# Fitting an antibody to a DUF503 domain-containing protein

A tryptophan in a loop is the landmark of this site on the target, a bacterial DUF503 domain-containing protein. Aspartates share its loop, and a nearby helix carries lysine and arginines.

Target: MVLGICHLTIEMPEAHSLKEKRRVVRSLTERVRARFNVSIAEVADQDSWQVATVAFVCLSNSSRHVDDTMQTVIRFIEGNLQAGYLADVATEVMHLD

Starting antibody Fv: VH: QVQLVQSGAEVKKPGSSVKVSCKASGGTFSGSAIHWVRQAPGQGLEWMGIINPSYGEIYYNQRFKGRVTITADESTSTAYMELSSLRSEDTAVYYCAREDISSSDYYYFDVWGQGTLVTVSS VL: DIVMTQTPLSLSVTPGQPASISCRSSQSLLDDDGDTDLHWYLQKPGQSPQLLIYEVSNRASGVPDRFSGSGSGTDFTLKISRVEAEDVGVYYCMQYEEAPATFGQGTKLEIK

A model of the two together, with the target as the first chain:
């Protein structure tokens, strides 16, 4: 059993309200859920206007599939941000027996 | 229940500055944004700006062209609004108001301070 | 900036009679989620404003059910089914769909 974990920091310096940030984050997480078999959520900084901390996880019996899925989701996120930019990406792969 | 208590009335000369304080009691600024709104005598309400104290995030109404500075001190649960280069038309009651941002998507002001009258006269 | 226009600006009502206040925005306040950040405040004589209605139609805590809000898009209405003496003051609509937050000019309600 292989678990992939990805933490993403998204910075939106032009956001002027929490409403603007939540619109961007909700649109992004909904589109990821619709296309990929991953669990995704905003996990920190929920009350910040200009920073979103998002995490997703994927599960498989193949470490290559986990790696490929994570990279595909990261590229999708980078290409589909409606505002802001991806400031940091941290990945971890765990083998669980 | 959170209450907002503002500093007392001030009389100022044109060209000077005023700094109004707004202290939260019965709670903290955690999960709150603090707005500043003014009301000239016999007039309506005008939004001046907002601070998110936990993150130091600030946005100003462009109508004030850098004359307004909003700050907060989390250790004392106090927000401040400073208006510089005062003119007679800045005579108004200045309110602080809280938005609860931690648990709601509704973006309304649920608690208002009592108001601070600032009179600008020569 | 979104301009909020209230009508009437002044209203004189016999106690027990209904009242209606209109608020119109210069652009639609309907967001992608179907939510509308249109709120109503009451400022009683000598007091700070207080929240009356949030998100078009939801009464704030402690607000009597004789107050109701409705509308969508650009046109919104506050209704009082039977006006009481304690209802005197100035009513403001406010949008915060986008910054800066903006208010209507206010509607002064008086008792005849």
């Amino acid at each position: 059993m292989v678990l992939g974990i990805c933490h993403l920091t998204i910075e939106m310096p032009e956001a002027h309200s929490l409403k603007e940030k939540r619109r961007v984050v909700r649109s992004l997480t909904e589109r990821v859920r619709a296309r990929f078999n991953v669990s995704i959520a905003e996990v920190a900084d929920q009350d910040s206007w200009q920073v979103a901390t998002v995490a997703f996880v994927c599960l498989s019996n193949s470490s290559r599939h986990v790696d490929d899925t994570m990279q595909t989701v990261i590229r999708f996120i980078e290409g589909n941000l409606q505002a802001g930019y991806l400031a940091d990406v941290a990945t971890e792969v765990m083998h669980l027996d | 229940q959170v209450q907002l208590v503002q500093s007392g009335a001030e009389v100022k000369k044109p060209g000077s500055s005023v700094k109004v304080s707004c202290k939260a009691s019965g709670g903290t600024f955690s999960g709150s944004a603090i707005h500043w709104v003014r009301q000239a005598p016999g007039q309506g309400l005008e939004w001046m700006g907002i601070i998110n104290p936990s993150y130091g995030e600030i946005y100003y109404n462009q109508r004030f062209k850098g004359r307004v500075t909003i700050t907060a001190d989390e250790s004392t649960s106090t927000a401040y609004m400073e208006l510089s280069s005062l003119r007679s038309e800045d005579t108004a009651v200045y309110y602080c108001a809280r938005e609860d941002i931690s648990s709601s998507d509704y973006y309304y002001f649920d608690v208002w301070g009592q108001g601070t009258l600032v009179t600008v006269s020569s | 900036d979104i301009v909020m226009t209230q009508t009437p600006l002044s209203l004189s009502v016999t106690p027990g009679q209904p009242a209606s206040i209109s608020c119109r925005s210069s652009q639609s306040l309907l967001d992608d989620d179907g939510d509308t950040d249109l709120h109503w405040y009451l400022q009683k004589p000598g007091q700070s404003p207080q929240l009356l209605i949030y998100e078009v139609s939801n009464r704030a805590s402690g607000v009597p059910d004789r107050f109701s809000g409705s509308g969508s898009g650009t046109d919104f209405t506050l209704k009082i089914s039977r006006v009481e003496a304690e209802d005197v003051g100035v009513y403001y609509c406010m949008q915060y769909e986008e910054a800066p937050a903006t208010f209507g000019q206010g509607t002064k309600l008086e008792i005849k």

All structures and outcomes here are computed predictions, with no binding measured. H: and L: mark the antibody's heavy and light chains, each numbered sequentially; target residues have no prefix.

## Design 1

What does H:I50L/H:Y107W/L:D37S do to the starting antibody? H:Ile50 rests against Trp49 and H:Tyr107 against Lys19, which forms a salt bridge with L:Asp37.

The predicted effect is negative, so the start remains the current lead. No reliable pose emerges, though serine cannot replace the charge facing Lys19.

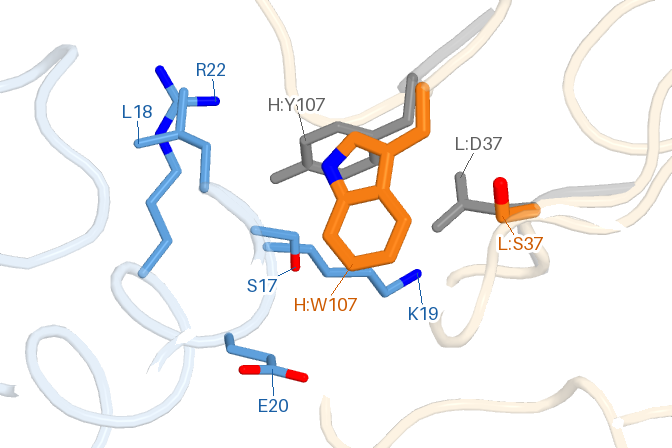
H:Y107W/L:D37S overlaid on the earlier pose near Leu18, Lys19 and Arg22, with old side chains gray, new ones orange and target residues blue. Throughout, dashed lines are the polar contacts of just the one model drawn; some don't hold up in repeat predictions, and the text doesn't count them.

## Design 2

How does H:A33F fare, enlarging a CDR-H1 alanine that has no stable target contact?

Its predicted effect is positive, and it becomes the current lead. H:Phe33 lies against Leu18 and Trp49. Bridging these hydrophobic residues probably outweighs losing H:Ile101's contact with Leu18 and CDR-H3's backbone hydrogen bonds to Arg22.

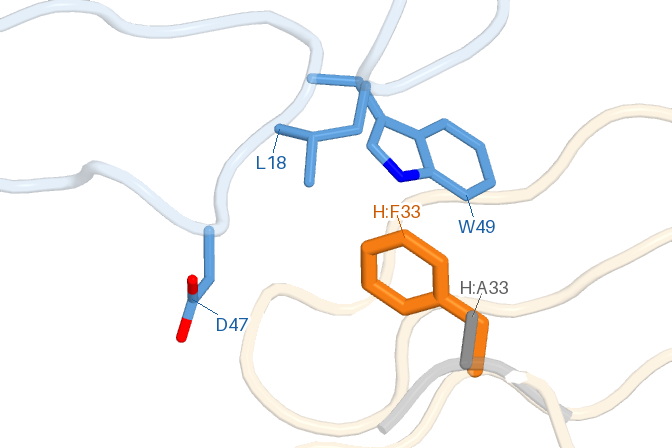
H:A33F beside Leu18, Asp47 and Trp49.

## Design 3

What follows from H:N52L/H:Y59L/H:I101H? H:Asn52 hydrogen-bonds to Asp47's backbone and touches Trp49, H:Tyr59 meets His16, and H:Ile101 meets Asp47.

The predicted effect is strongly negative. The antibody cannot be placed confidently; leucine's inability to make asparagine's hydrogen bond is one possible cause.

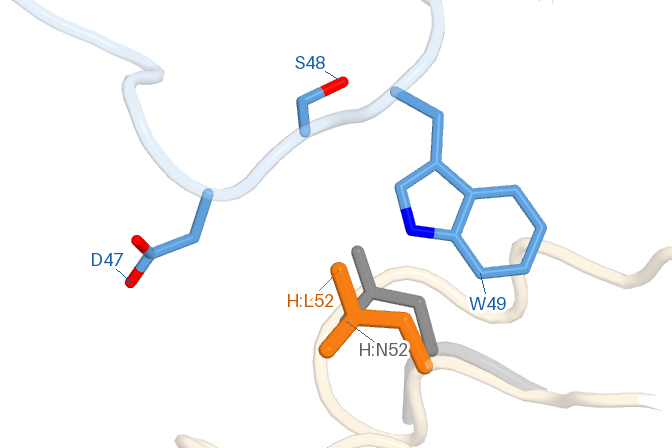
H:N52L overlaid on the earlier pose near Asp47, Ser48 and Trp49.

## Design 4

What about H:Y55R/H:I58K/H:D100Y? In CDR-H2, H:Tyr55 lies against Asp45, Asp47 and Ser48, hydrogen-bonding to Asp45, while H:Ile58 grazes Trp49. H:Asp100 makes no lasting contact.

With a positive predicted effect, all three swaps join the current lead. H:Arg55 forms salt bridges with Asp45 and Asp47, H:Ser54 gains a hydrogen bond to Asp47, and H:Ser102's backbone gains one to Arg22. Matching the acidic loop plausibly helps, although no swap is isolated.

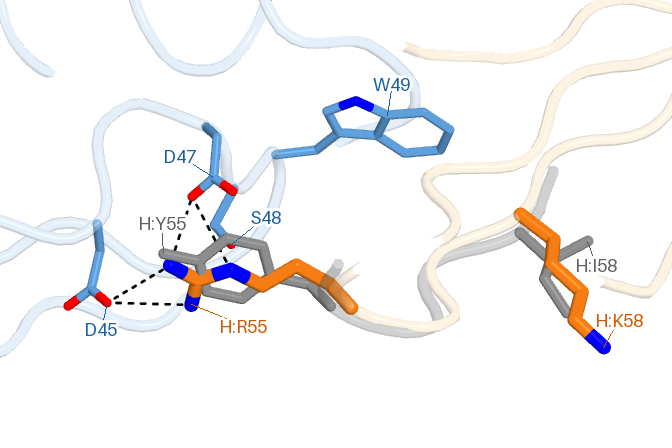
H:Y55R/H:I58K with Asp45, Asp47, Ser48 and Trp49.

## Design 5

Where does H:N52V/H:Y107V/L:D33N take things? H:Asn52 holds Asp47's backbone, and H:Tyr107 touches Leu18 and Lys19 while hydrogen-bonding to Arg22. L:Asp33 pairs with Arg26 but sits near the like-charged Glu30.

A strongly negative effect is predicted. The pose is uncertain, but the valines cannot form side-chain hydrogen bonds and asparagine lacks a charge, which may all contribute.

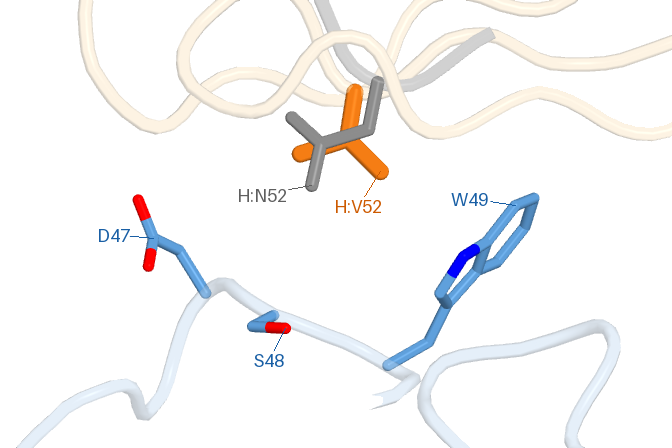
H:N52V near Asp47, Ser48 and Trp49.

## Design 6

How does H:S54G/L:D33T/L:Y96A compare? H:Ser54 hydrogen-bonds to Asp47, L:Asp33 pairs with Arg26, and L:Tyr96 brushes Ser17 and Lys19.

Here the predicted effect is negative. Glycine lets go of Asp47, threonine merely rests against Arg26, and alanine grazes Lys19. The lost polar interactions are a likely cost.

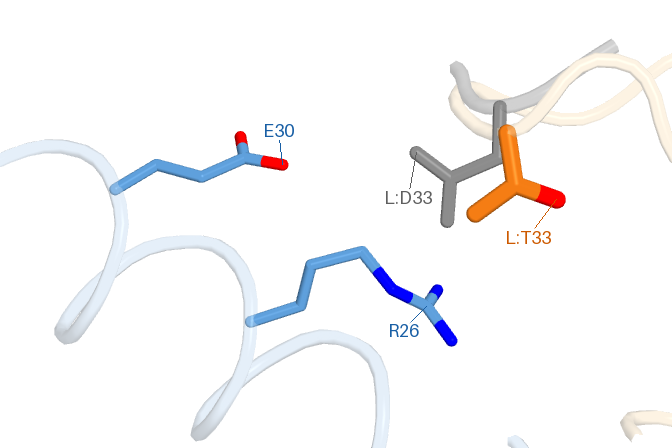
L:D33T with Arg26 and Glu30.

## Design 7

What happens with H:I50S/H:R55S/L:E97W? H:Ile50 contacts Trp49, H:Arg55 pairs with the loop aspartates, and L:Glu97 in CDR-L3 pairs with Lys19 and Arg23.

Together they have a strongly negative predicted effect. No dependable pose results, perhaps because complementary charges disappear opposite both loop and helix.

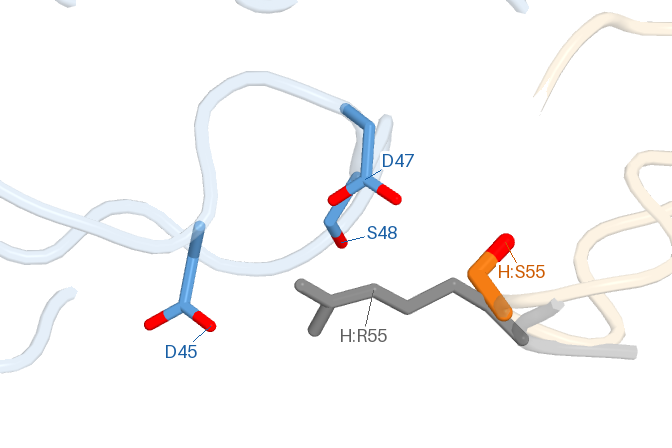
H:R55S overlaid on the earlier pose near Asp45, Asp47 and Ser48.

## Design 8

What does H:E57M do alone? This CDR-H2 glutamate lies along the target loop, hydrogen-bonding to Ser48 and the backbone of Trp49 and Gln50.

The effect is predicted to be strongly negative. Placement becomes uncertain. Methionine has similar reach but accepts hydrogen bonds poorly, suggesting that the carboxylate anchors this loop.

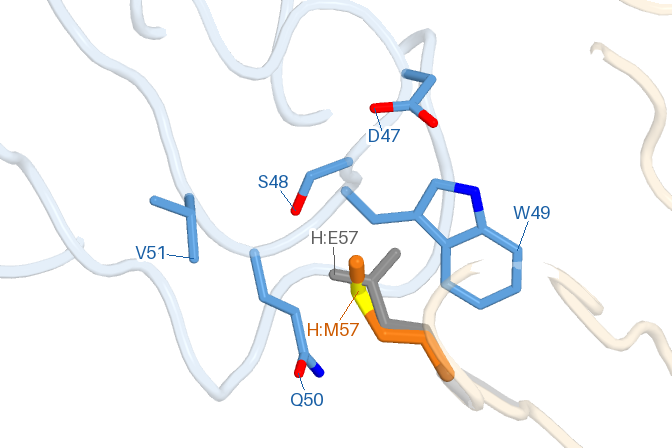
H:E57M overlaid on the earlier pose near Ser48, Trp49 and Gln50.

## Design 9

How about H:S103W/H:Y107V/L:D33W? H:Ser103 skims Arg22, H:Tyr107 engages Leu18, Lys19 and Arg22, and L:Asp33 pairs with Arg26.

The prediction is a strongly negative effect. H:Trp103 still only skims Arg22, while L:Trp33 spreads across Arg23, Arg26, Ser27 and Glu30, and L:Asp35 takes over the Arg26 salt bridge. However, H:Val107 hardly reaches Lys19, and L:Asp31 loses its bridge to that lysine. The added surface apparently cannot compensate.

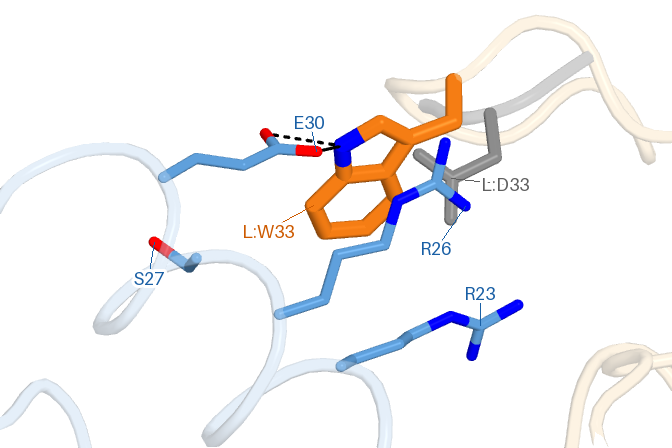
L:D33W with Arg23, Arg26, Ser27 and Glu30.

## Design 10

What comes of H:I51P/H:E57D/H:Y107N? H:Ile51 grazes Trp49, H:Glu57 hydrogen-bonds to the loop, and H:Tyr107 lies against the helix.

Their predicted effect is strongly negative. There is no trustworthy pose to inspect. Aspartate may fall short of the loop, proline may distort CDR-H2, and asparagine lacks tyrosine's ring.

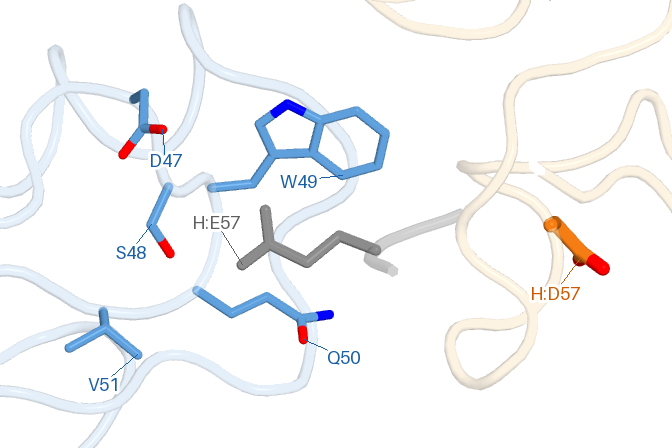
H:E57D overlaid on the earlier pose near Ser48, Trp49 and Gln50.

## Design 11

What does L:D35N/L:A99S/L:A101L change? L:Ala99 brushes His16, and the other two have no consistent target contact.

A positive effect is predicted, and all three enter the current lead. None of the new residues steadily touches the target, so direct contacts do not explain this. Elsewhere, L:Asp31 gains a salt bridge to Arg23 and L:Tyr96's backbone hydrogen-bonds to Lys19, while some packing against Leu18 and Lys19 disappears.

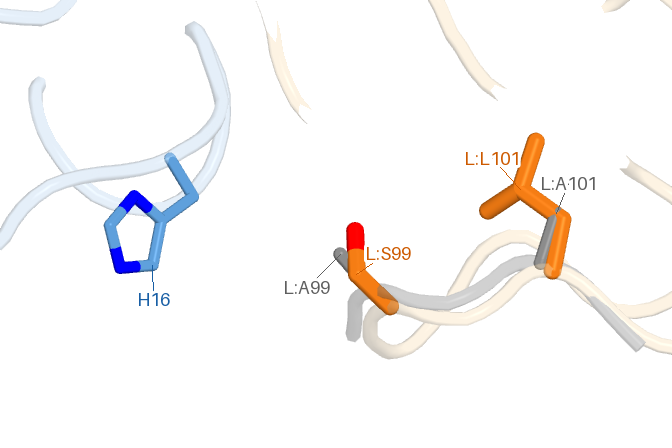
L:A99S/L:A101L with His16.

## Design 12

How does H:R55V/H:E57Q/H:D105E turn out? H:Arg55 and H:Glu57 hold the loop, while H:Asp105 in CDR-H3 pairs with Arg22 and Arg26.

This design's predicted effect is strongly negative. Valine loses the aspartates, glutamine keeps hydrogen bonds to Ser48 and Trp49 but not Gln50, and H:Glu105 retains a salt bridge only to Arg26. Any of these losses could matter.

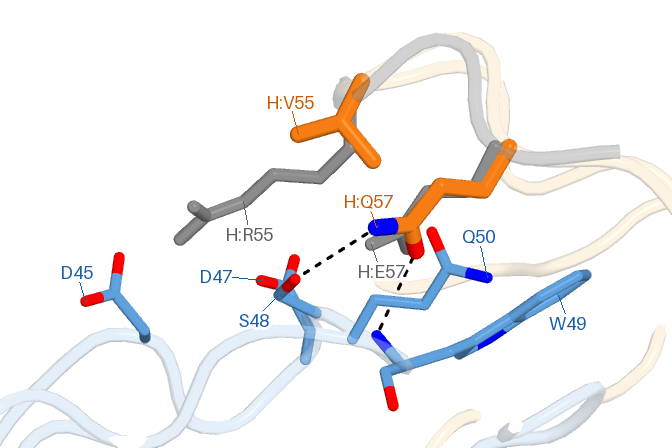
H:R55V/H:E57Q with Asp45, Asp47, Ser48, Trp49 and Gln50.

## Design 13

What if H:E57R reverses the charge that faces Ser48 and the backbone of Trp49 and Gln50?

The predicted effect is strongly negative. Arginine touches Trp49 and hydrogen-bonds to Gln50, but glutamate's network is gone. A donor probably cannot substitute where backbone amides need an acceptor.

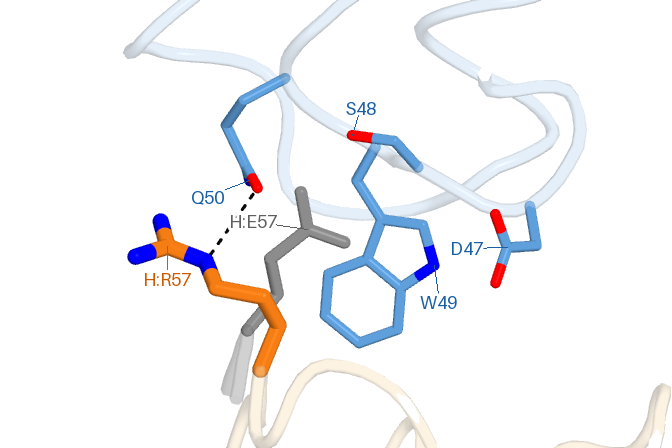
H:E57R beside Ser48, Trp49 and Gln50.

## Design 14

What results from H:R55T/H:S102R/L:D37E? H:Arg55 pairs with Asp45 and Asp47, H:Ser102's backbone hydrogen-bonds to Arg22, and L:Asp37 pairs with Lys19.

The effect comes out negative in the prediction. Threonine touches only Ser48, and L:Glu37 meets Lys19 without a salt bridge. H:Arg102 picks up Asp47, perhaps offsetting part of the loss.

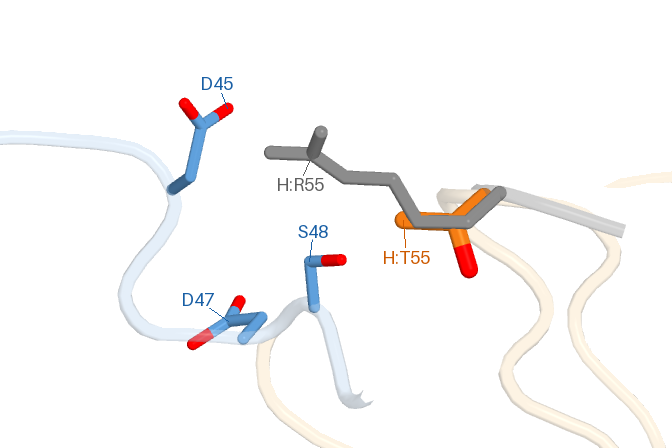
H:R55T with Asp45, Asp47 and Ser48.

## Design 15

How does the site respond to H:N52A/H:R55Y/L:Y96D? H:Asn52 contacts Asp47's backbone and Trp49, H:Arg55 pairs with the aspartates, and L:Tyr96's backbone hydrogen-bonds to Lys19.

These swaps have a strongly negative predicted effect. The pose is unresolved, possibly because CDR-H2 gives up both a hydrogen-bonding group and a charge.

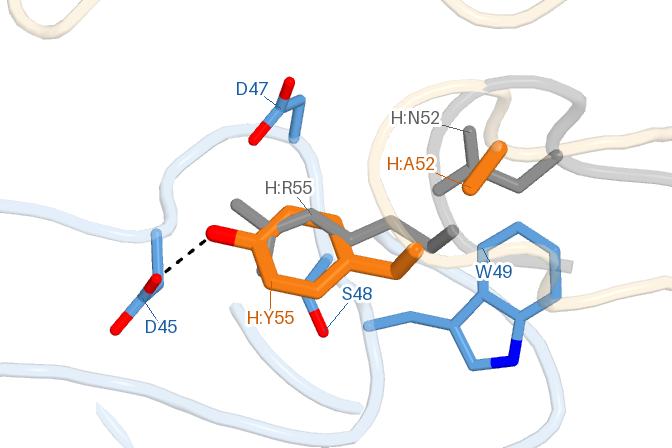
H:N52A/H:R55Y overlaid on the earlier pose near Asp45, Asp47, Ser48 and Trp49.

## What the predictions favor

Design 11 is the overall best, carrying H:A33F/H:Y55R/H:I58K/H:D100Y/L:D35N/L:A99S/L:A101L. Relative to the start, the predicted effect is strongly positive, with moderate confidence in the modelled interface.

Final sequence: VH: QVQLVQSGAEVKKPGSSVKVSCKASGGTFSGSFIHWVRQAPGQGLEWMGIINPSRGEKYYNQRFKGRVTITADESTSTAYMELSSLRSEDTAVYYCAREYISSSDYYYFDVWGQGTLVTVSS VL: DIVMTQTPLSLSVTPGQPASISCRSSQSLLDDDGNTDLHWYLQKPGQSPQLLIYEVSNRASGVPDRFSGSGSGTDFTLKISRVEAEDVGVYYCMQYEESPLTFGQGTKLEIK

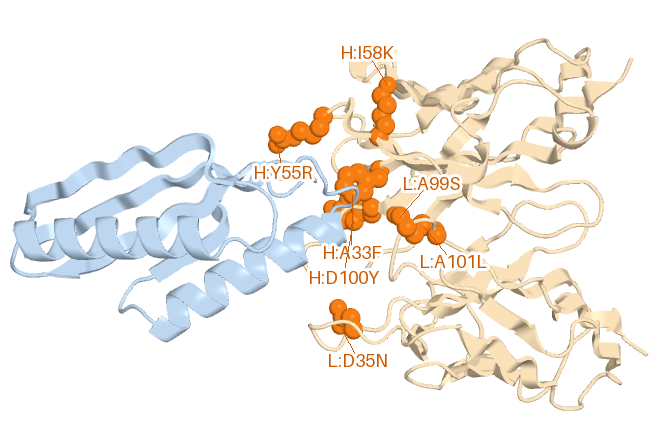
The final complex, with the target pale blue, the antibody pale orange and side chains differing from the start as orange spheres.

At the target loop, the predictions favor an aromatic H:Phe33 spanning Trp49 and the helix's Leu18, and H:Glu57 accepting hydrogen bonds from Ser48 and the neighboring backbone. Single swaps support both. Combined swaps also suggest keeping a positive H:Arg55 opposite Asp45 and Asp47, small polar H:Asn52 and H:Ser54 beside Asp47, and a hydrophobic H:Ile50 against Trp49.

Along the helix, they favor H:Tyr107 against Lys19, with acidic side chains facing Lys19, Arg22, Arg23 and Arg26. These come from H:Asp105, L:Asp31, L:Asp32, L:Asp33, L:Asp37 and L:Glu97, none tested alone.

The predictions argue against a hydrophobic or positive replacement for H:Glu57, against trading salt bridges for bulk, and against assuming that aspartate and glutamate are interchangeable.